Scientist: The target is an integron gene cassette protein from Xanthomonadaceae.

Target sequence: MAMEKLSAYEQRAIEAIAASDPQRDVILAQLATGKCASRDYTGVGLYTNLAVDPSAALLDEARWKIEDMPKGHAEHPELPDGAGLILWVKDGYISCLESYTYEGSWPQDESLFRLAT

Starting minibinder: MEVLEEYKNDPENREKFRQLILRQFRRYGIDPERFISEEEIEEMLDVVYDRLKEEEYETLKEVRDAARMILMVFVEQVIRQVLERLRREAQQ

Computed backbone of the complex, before any changes:
């Protein structure tokens, strides 16, 4: 089964999350090798499962308290309250970008998301 | 600190947080009343507000967006713990 490229939205979302995180250089290095293993659309969100090069430098998960995990926010003209973003890490690698609306359905045109840093 | 205190003192914001938590549990097929108490919800909110004090905000929207991001990380972590517990119990 072939891995897919990350979408422009997914790329921008992870870059925005990294920009506010103390481990941003490691996140970006892993992202540079990242591929989409699968996408799960839920109606109100998207789970993008990631695969990165296992030779990339590892994230130090102990540096984040629960409330400090890599996360973000995105605006979209169809979403009155925007969308939340969580970047999940497993065994030191970015493993899943979770995106979810606070209200309303997941929008069709992901190019209209505006990412805050 | 004025914007943060204004946000914190508005009971409508606490109610919106509760509904957001309930929605996320239900999205995973979990009955929130079985797994999270009102006291645990209040503890989550206290941690969220303490974390917010570490930054500066210009608008109520900035506070709300930051609060929701932090809250949702807690909620997702709790849900993951609940799902892991249920998986282990089903295998016994």
């Amino acid at each position: 089964m072939a891995m897919e490229k990350l979408s422009a939205y997914e790329q921008r979302a992870i870059e925005a999350i990294a920009a506010s995180d103390p481990q941003r250089d490691v996140i970006l290095a892993q992202l540079a090798t990242g591929k989409c293993a699968s996408r799960d659309y839920t109606g109100v969100g998207l789970y993008t499962n990631l695969a990165v090069d296992p030779s990339a430098a590892l994230l130090d998960e102990a540096r984040w308290k629960i409330e400090d995990m890599p996360k973000g926010h995105a605006e979209h003209p169809e979403l009155p309250d925007g969308a939340g973003l969580i970047l999940w890490v497993k065994d030191g690698y970015i493993s899943c970008l979770e995106s979810y609306t606070y209200e309303g359905s997941w929008p069709q045109d992901e190019s209209l998301f505006r990412l805050a840093t | 600190m004025e914007v943060l205190e204004e946000y914190k003192n508005d009971p409508e914001n606490r109610e919106k947080f509760r509904q957001l938590i309930l929605r996320q549990f239900r999205r995973y097929g979990i009955d929130p009343e079985r797994f999270i108490s009102e006291e645990e919800i209040e503890e989550m909110l206290d941690v969220v507000y303490d974390r917010l004090k570490e930054e500066e905000y210009e608008t109520l929207k900035e506070v709300r967006d930051a609060a929701r991001m932090i809250l949702m990380v807690f909620v997702e972590q709790v849900i993951r713990q609940v799902l892991e517990r249920l998986r282990r119990e089903a295998q016994q």

All structures and binding effects here are computed, not measured.

Evaluate the binder mutations K61R, M69K, E76D and R80K together: better, worse or equivalent?

Colleague: Far worse, by prediction. In the parent, these helix 4 positions touch target residues including Glu75, Lys71 and Trp88. The candidate has no reliable bound structure. Lysine at 69 might repel target Lys71, but no single mutation can be blamed.

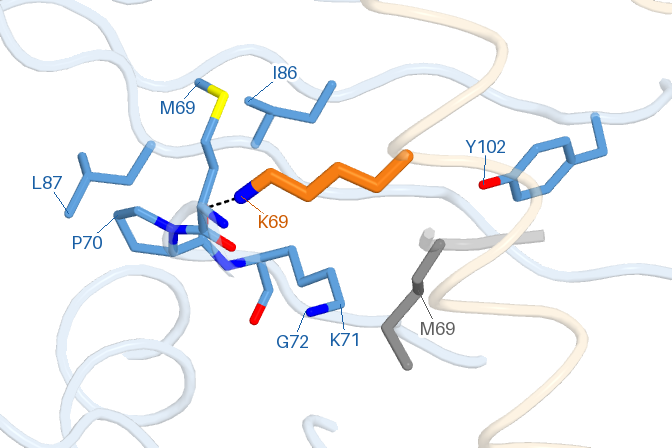
M69K near target Lys71, Gly72 and Ile86, with the old side chain gray, the new orange and target residues blue. The close-ups each come from a single predicted structure, whose polar contacts are dashed; only those that persist from model to model count as bonds in the text.

Scientist: True or false: V73I with R80K binds less tightly than the parent.

Colleague: True, predicted binding is much weaker. Binder Val73 nestles among target Ile66, Met69, Lys71 and Ile86, while Arg80 lies against target Trp88. Isoleucine may crowd that site, but there is no trustworthy pose to check.

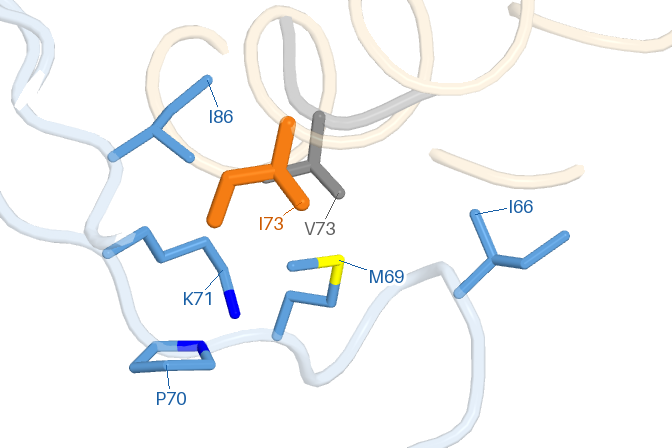
V73I laid onto the parent's pose, near target Ile66, Met69, Lys71 and Ile86.

Scientist: I'm worried V47A might wreck binding. Should I be?

Colleague: No, predicted binding improves greatly, and this becomes the parent. Val47 in binder helix 3 only grazes target Glu67, and alanine makes no lasting contact. On helix 2, Gln24 and Arg27 gain hydrogen bonds to target Thr101 while some other contacts go, so the benefit seems indirect.

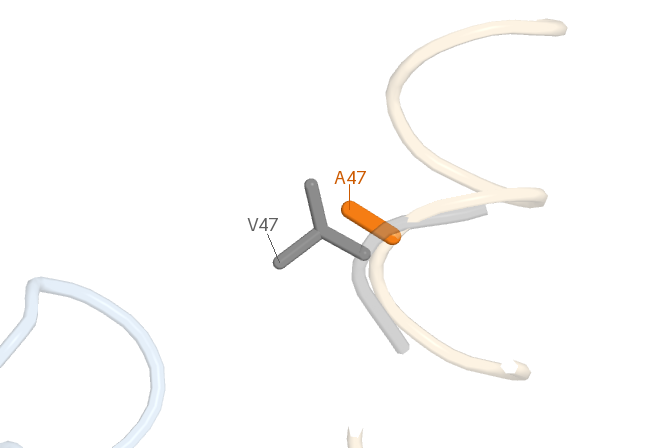
V47A, with the old binder laid onto the new pose and no target residue close enough to draw.

Scientist: Is R51K with I70M, R80K and L83F better, worse or equivalent?

Colleague: Far worse in the model. The pose shifts, and on helix 4, positions 80 and 83 let go of target Tyr47, with 80 also leaving target Trp88. Position 51 on helix 3 moves its salt bridge from target Asp68 to Glu67, and 70 stays marginal. The lost aromatic packing may be the cost.

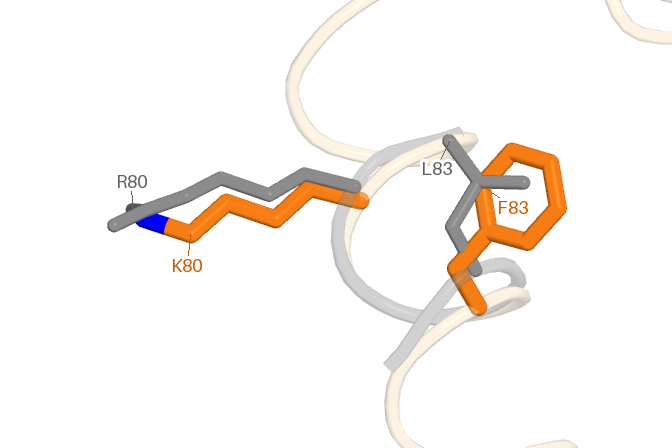
R80K and L83F, with the old binder laid onto the new pose.

Scientist: True or false: Q24A with M72V loosens binding.

Colleague: True, the predicted loss is large, and no convincing pose emerges. In the parent, Gln24 hydrogen-bonds to the target's Thr101 backbone, and Met72 on helix 4 rests on target Tyr100 and Tyr102. The replacements may be too short to reach.

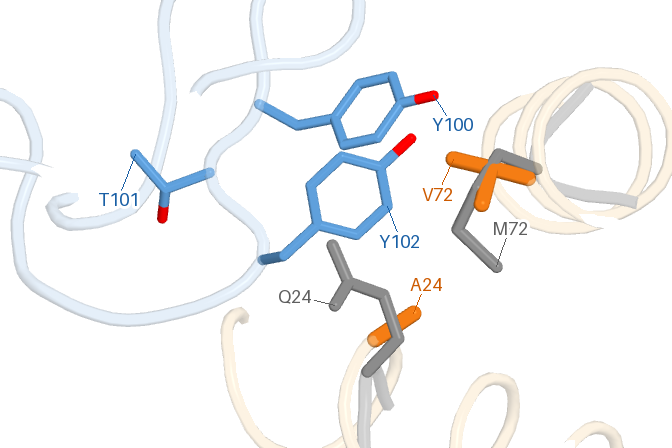
M72V and Q24A laid onto the parent's pose, beside target Tyr100, Thr101 and Tyr102.

Scientist: Should I worry about Q24N alone?

Colleague: Yes, binding is predicted to worsen sharply. Asparagine keeps the amide but is one carbon shorter. It bonds to target Tyr47 instead of Thr101, in a different pose, which suggests that reach matters here.

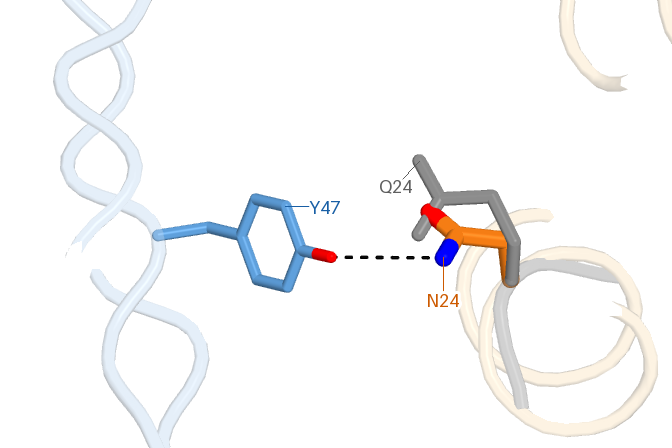
Q24N near target Tyr47, with the old binder laid onto the new pose.

Scientist: How does R23Y with R27M, R51G and E76V compare with the parent?

Colleague: It is predicted to be far worse. Binder position 27 loses hydrogen bonds to target Thr101 and Gly104, and 51 its salt bridge to target Asp68. That may outweigh Tyr23's new bond to target Gly104 and Val76's removal of an acid beside target Glu98.

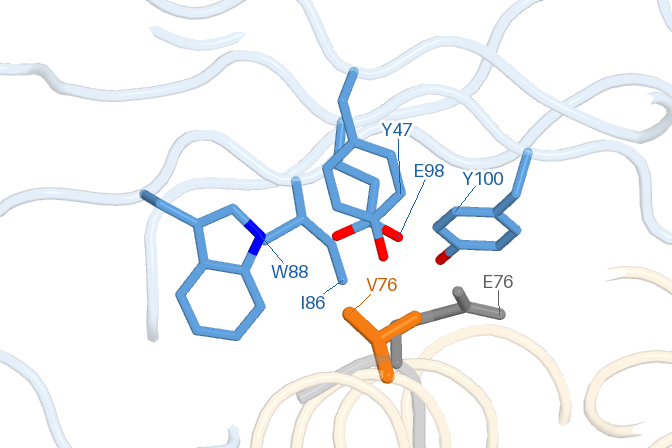
E76V among target Ile86, Trp88, Glu98 and Tyr100.

Scientist: True or false: R68K with F74Y binds less tightly.

Colleague: False; it is predicted to bind more tightly and becomes the parent. On helix 4, Tyr74 keeps the ring against target Ile66 and Glu67 and adds a hydrogen bond to the latter. That may offset position 68 losing its salt bridge to target Asp81, though neither mutation is isolated.

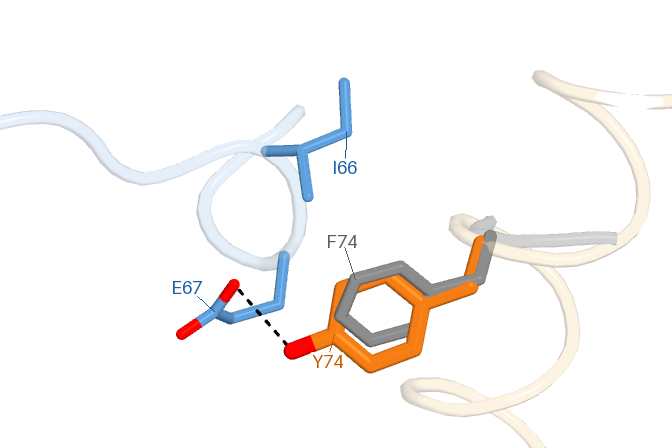
F74Y beside target Ile66 and Glu67.

Scientist: Might Y74I with L83K wreck binding?

Colleague: Yes, a large drop is predicted. Binder Ile74 merely brushes target Ile66 and loses hold of target Glu67, plausibly because it has neither ring nor donor. Binder Lys83 swaps packing on target Tyr47 for a hydrogen bond.

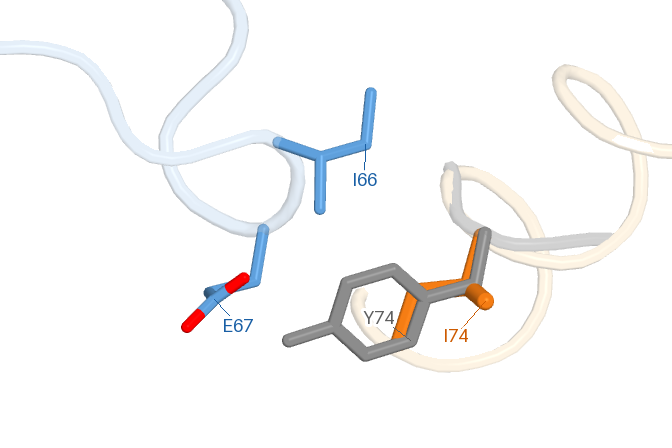
Y74I beside target Ile66 and Glu67.

Scientist: Evaluate R27Q with E76Y: better, worse or equivalent?

Colleague: Worse, as modelled. Binder Tyr76 keeps glutamate's packing partners without the charge. Gln27, however, reaches only target Val44 and Thr101, whereas the longer arginine also engages target Tyr102 through Gly104. That reduced hold on the loop may explain it.

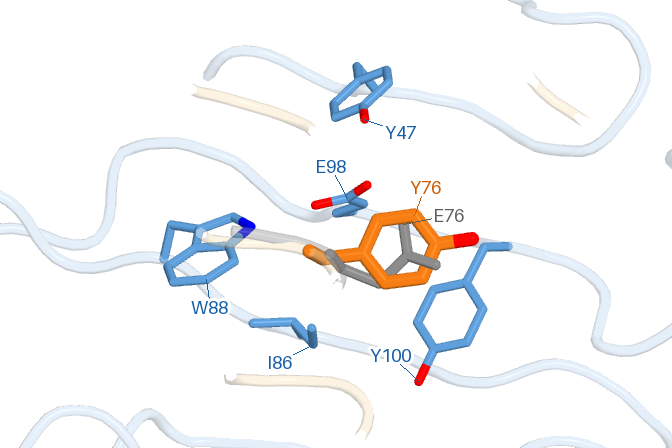
E76Y near target Ile86, Glu98 and Tyr100.

Scientist: True or false: E76D alone weakens binding.

Colleague: True, and by a wide predicted margin. Aspartate keeps a negative charge near target Glu98 and stops packing on it and target Tyr100, though it meets target Trp88. It seems to retain the repulsion while fitting less well.

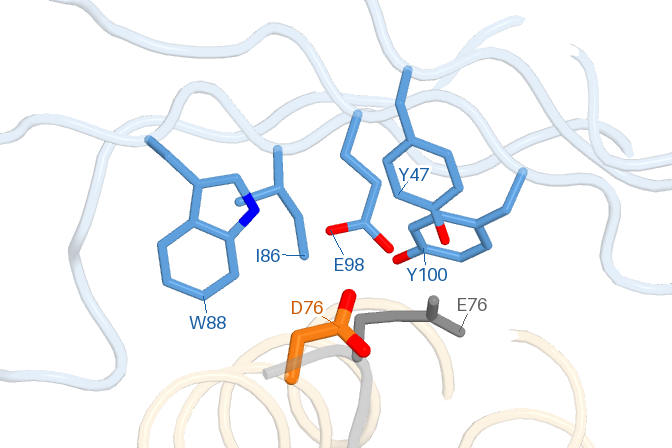
E76D near target Ile86, Trp88 and Glu98.

Scientist: Should R23K, K68R, Y74H and E76M together worry me?

Colleague: No, they are expected to enhance binding, and all carry forward. Binder Met76 packs on target Ile86, Glu98 and Tyr100 without a like charge. Lys23 gains a salt bridge to target Glu103 and a bond to the target's Tyr102 backbone. Binder His74 and Arg68 preserve existing contacts, so 23 and 76 are the likelier contributors.

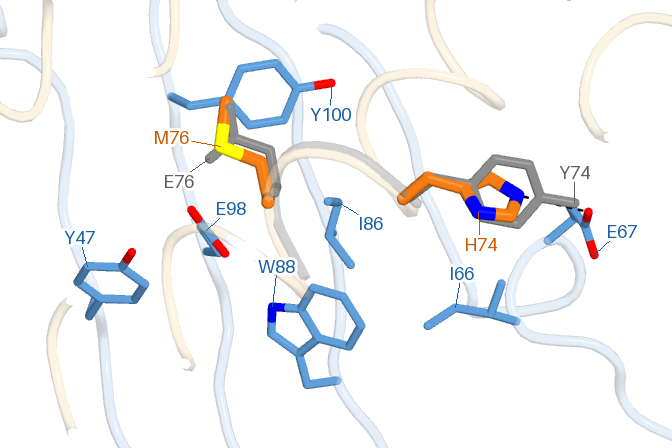
E76M and Y74H with target Ile66, Glu67, Ile86, Glu98 and Tyr100.

Scientist: Is M76Y with I79F better, worse or equivalent?

Colleague: Far worse, the model predicts. Binder Tyr76 keeps methionine's partners, but neighboring 79 loses its faint touch on target Tyr47, and binder Arg80 leaves that ring too. Two added aromatics may be too bulky here.

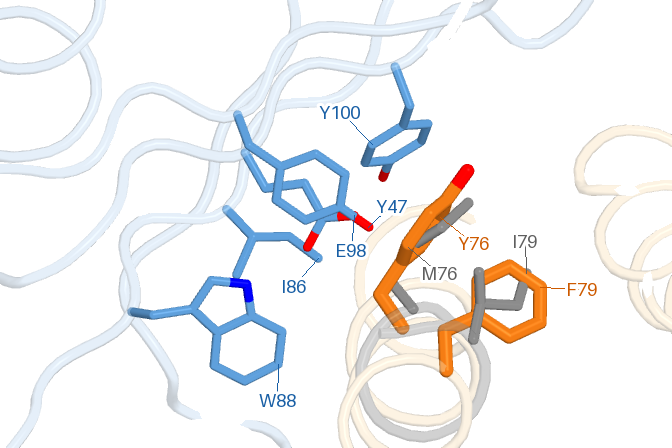
M76Y and I79F near target Tyr47, Ile86, Glu98 and Tyr100.

Scientist: True or false: M69V with H74R binds less tightly.

Colleague: True, far less in the prediction. Binder Val69 keeps target Lys71 but loses target Gly72. Arg74 forms a salt bridge with target Glu67 but gives up histidine's packing there and on target Ile66. The charge pair apparently cannot cover the combined losses.

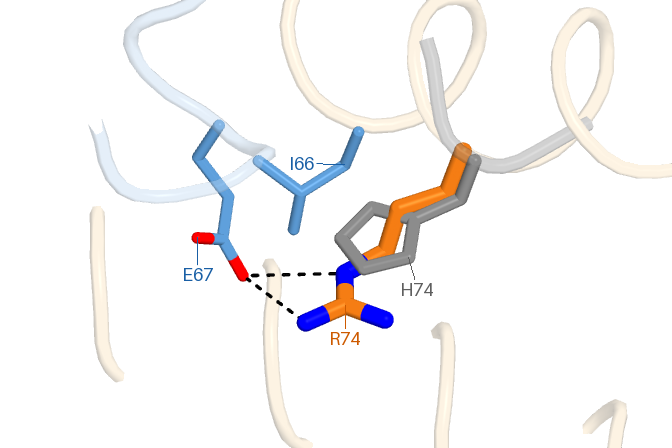
H74R beside target Ile66 and Glu67.

Scientist: I'm uneasy about E54D, R68A, H74R and R80Q. Should I be?

Colleague: Yes, binding is predicted to worsen. Binder Gln80 bonds to target Glu98 but leaves target Trp88 and Cys96, and Ala68 hardly reaches target Tyr102. Arg74 again pairs with target Glu67, while 54 on helix 3 loses only a glancing contact. Reduced packing is a plausible cause.

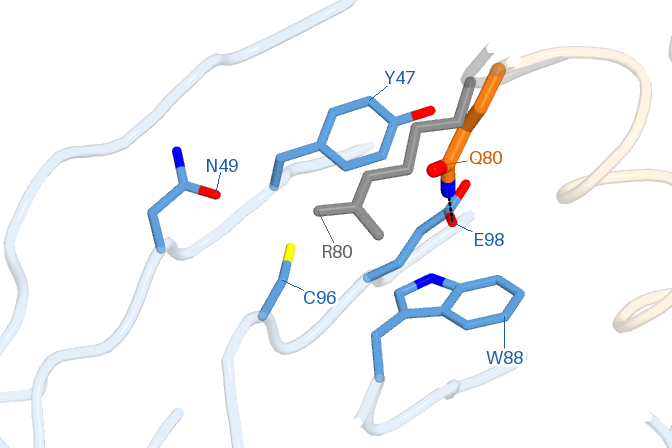
R80Q among target Tyr47, Trp88, Cys96 and Glu98.

Scientist: Evaluate Q24M: better, worse or equivalent?

Colleague: About equivalent in the model, so the parent stays. Methionine trades the bond to the target's Thr101 backbone for packing on target Tyr102. That bond seems replaceable if the side chain is long enough to touch the loop another way.

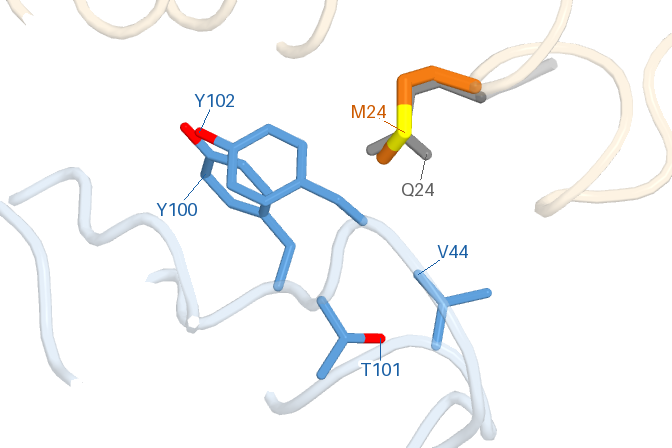
Q24M near target Thr101 and Tyr102.

Scientist: True or false: R68Y with H74Y binds less tightly.

Colleague: True, predicted binding is weaker. Binder Tyr74 reproduces histidine's contacts, but Tyr68 only skims target Tyr102, and Ile70 loses target Glu67. Position 68 is the likelier cause, though it isn't tested alone.

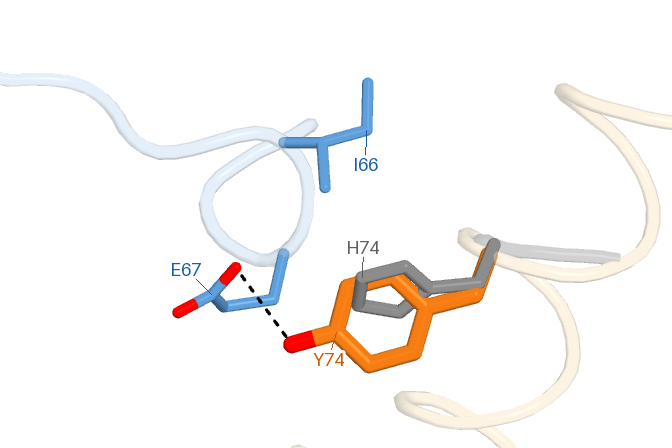
H74Y beside target Ile66 and Glu67.

Scientist: Could V73F with Q77S wreck binding?

Colleague: Yes, a steep decline is predicted. On helix 4, Phe73 exchanges target Lys71 for target Met69, and Ser77 moves from target Ile66 to Trp88. Binder Leu20 and Lys23 also lose target Tyr102, so the larger ring may disturb how the binder sits.

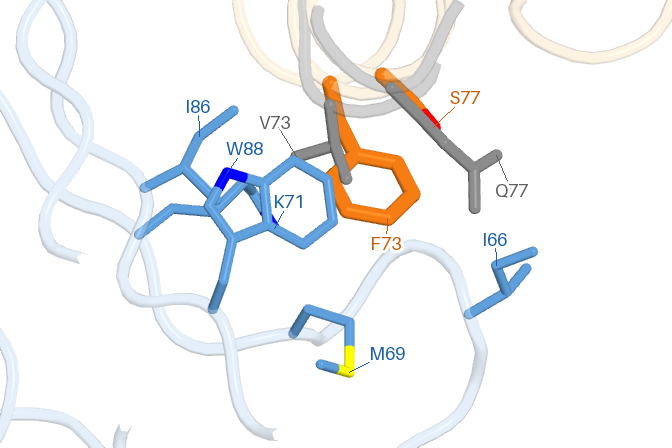
V73F and Q77S among target Ile66, Met69, Lys71, Ile86 and Trp88.

Scientist: Which design ranks best overall?

Colleague: The one carrying R23K, V47A, F74H and E76M relative to the start, with 68 back to arginine. Its predicted binding is far better than the start's, with a confidently modelled interface.

Its sequence: MEVLEEYKNDPENREKFRQLILKQFRRYGIDPERFISEEEIEEMLDAVYDRLKEEEYETLKEVRDAARMILMVHVMQVIRQVLERLRREAQQ

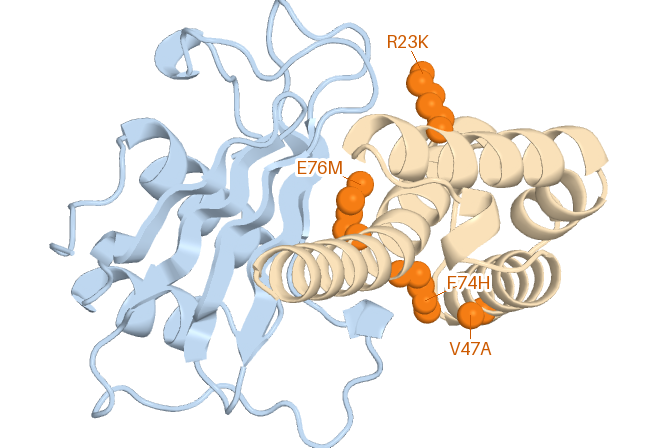
The final complex, with the target pale blue, the binder pale orange and side chains that differ from the start as orange spheres.

Scientist: So what does this target want from a binder?

Colleague: The predictions favor close packing along binder helix 4: methionines at 69 and 72, a compact valine at 73, and a flexible, uncharged methionine at 76 beside target Glu98. They favor a hydrogen-bonding ring at 74, histidine or tyrosine, against target Glu67, and arginine at 80 across target Tyr47 and Trp88.

On helix 2, they favor Lys23, Arg27 and glutamine or methionine at 24 to hold the target loop from Thr101 to Gly104. On helix 3, they favor a small alanine at 47, with Arg51 paired to target Asp68.

They argue against asparagine at 24 and aspartate at 76. Extra bulk at 73 or 79 and replacing binder Arg80 also look unfavorable, though those lessons, like most here, come from mutations made in combination.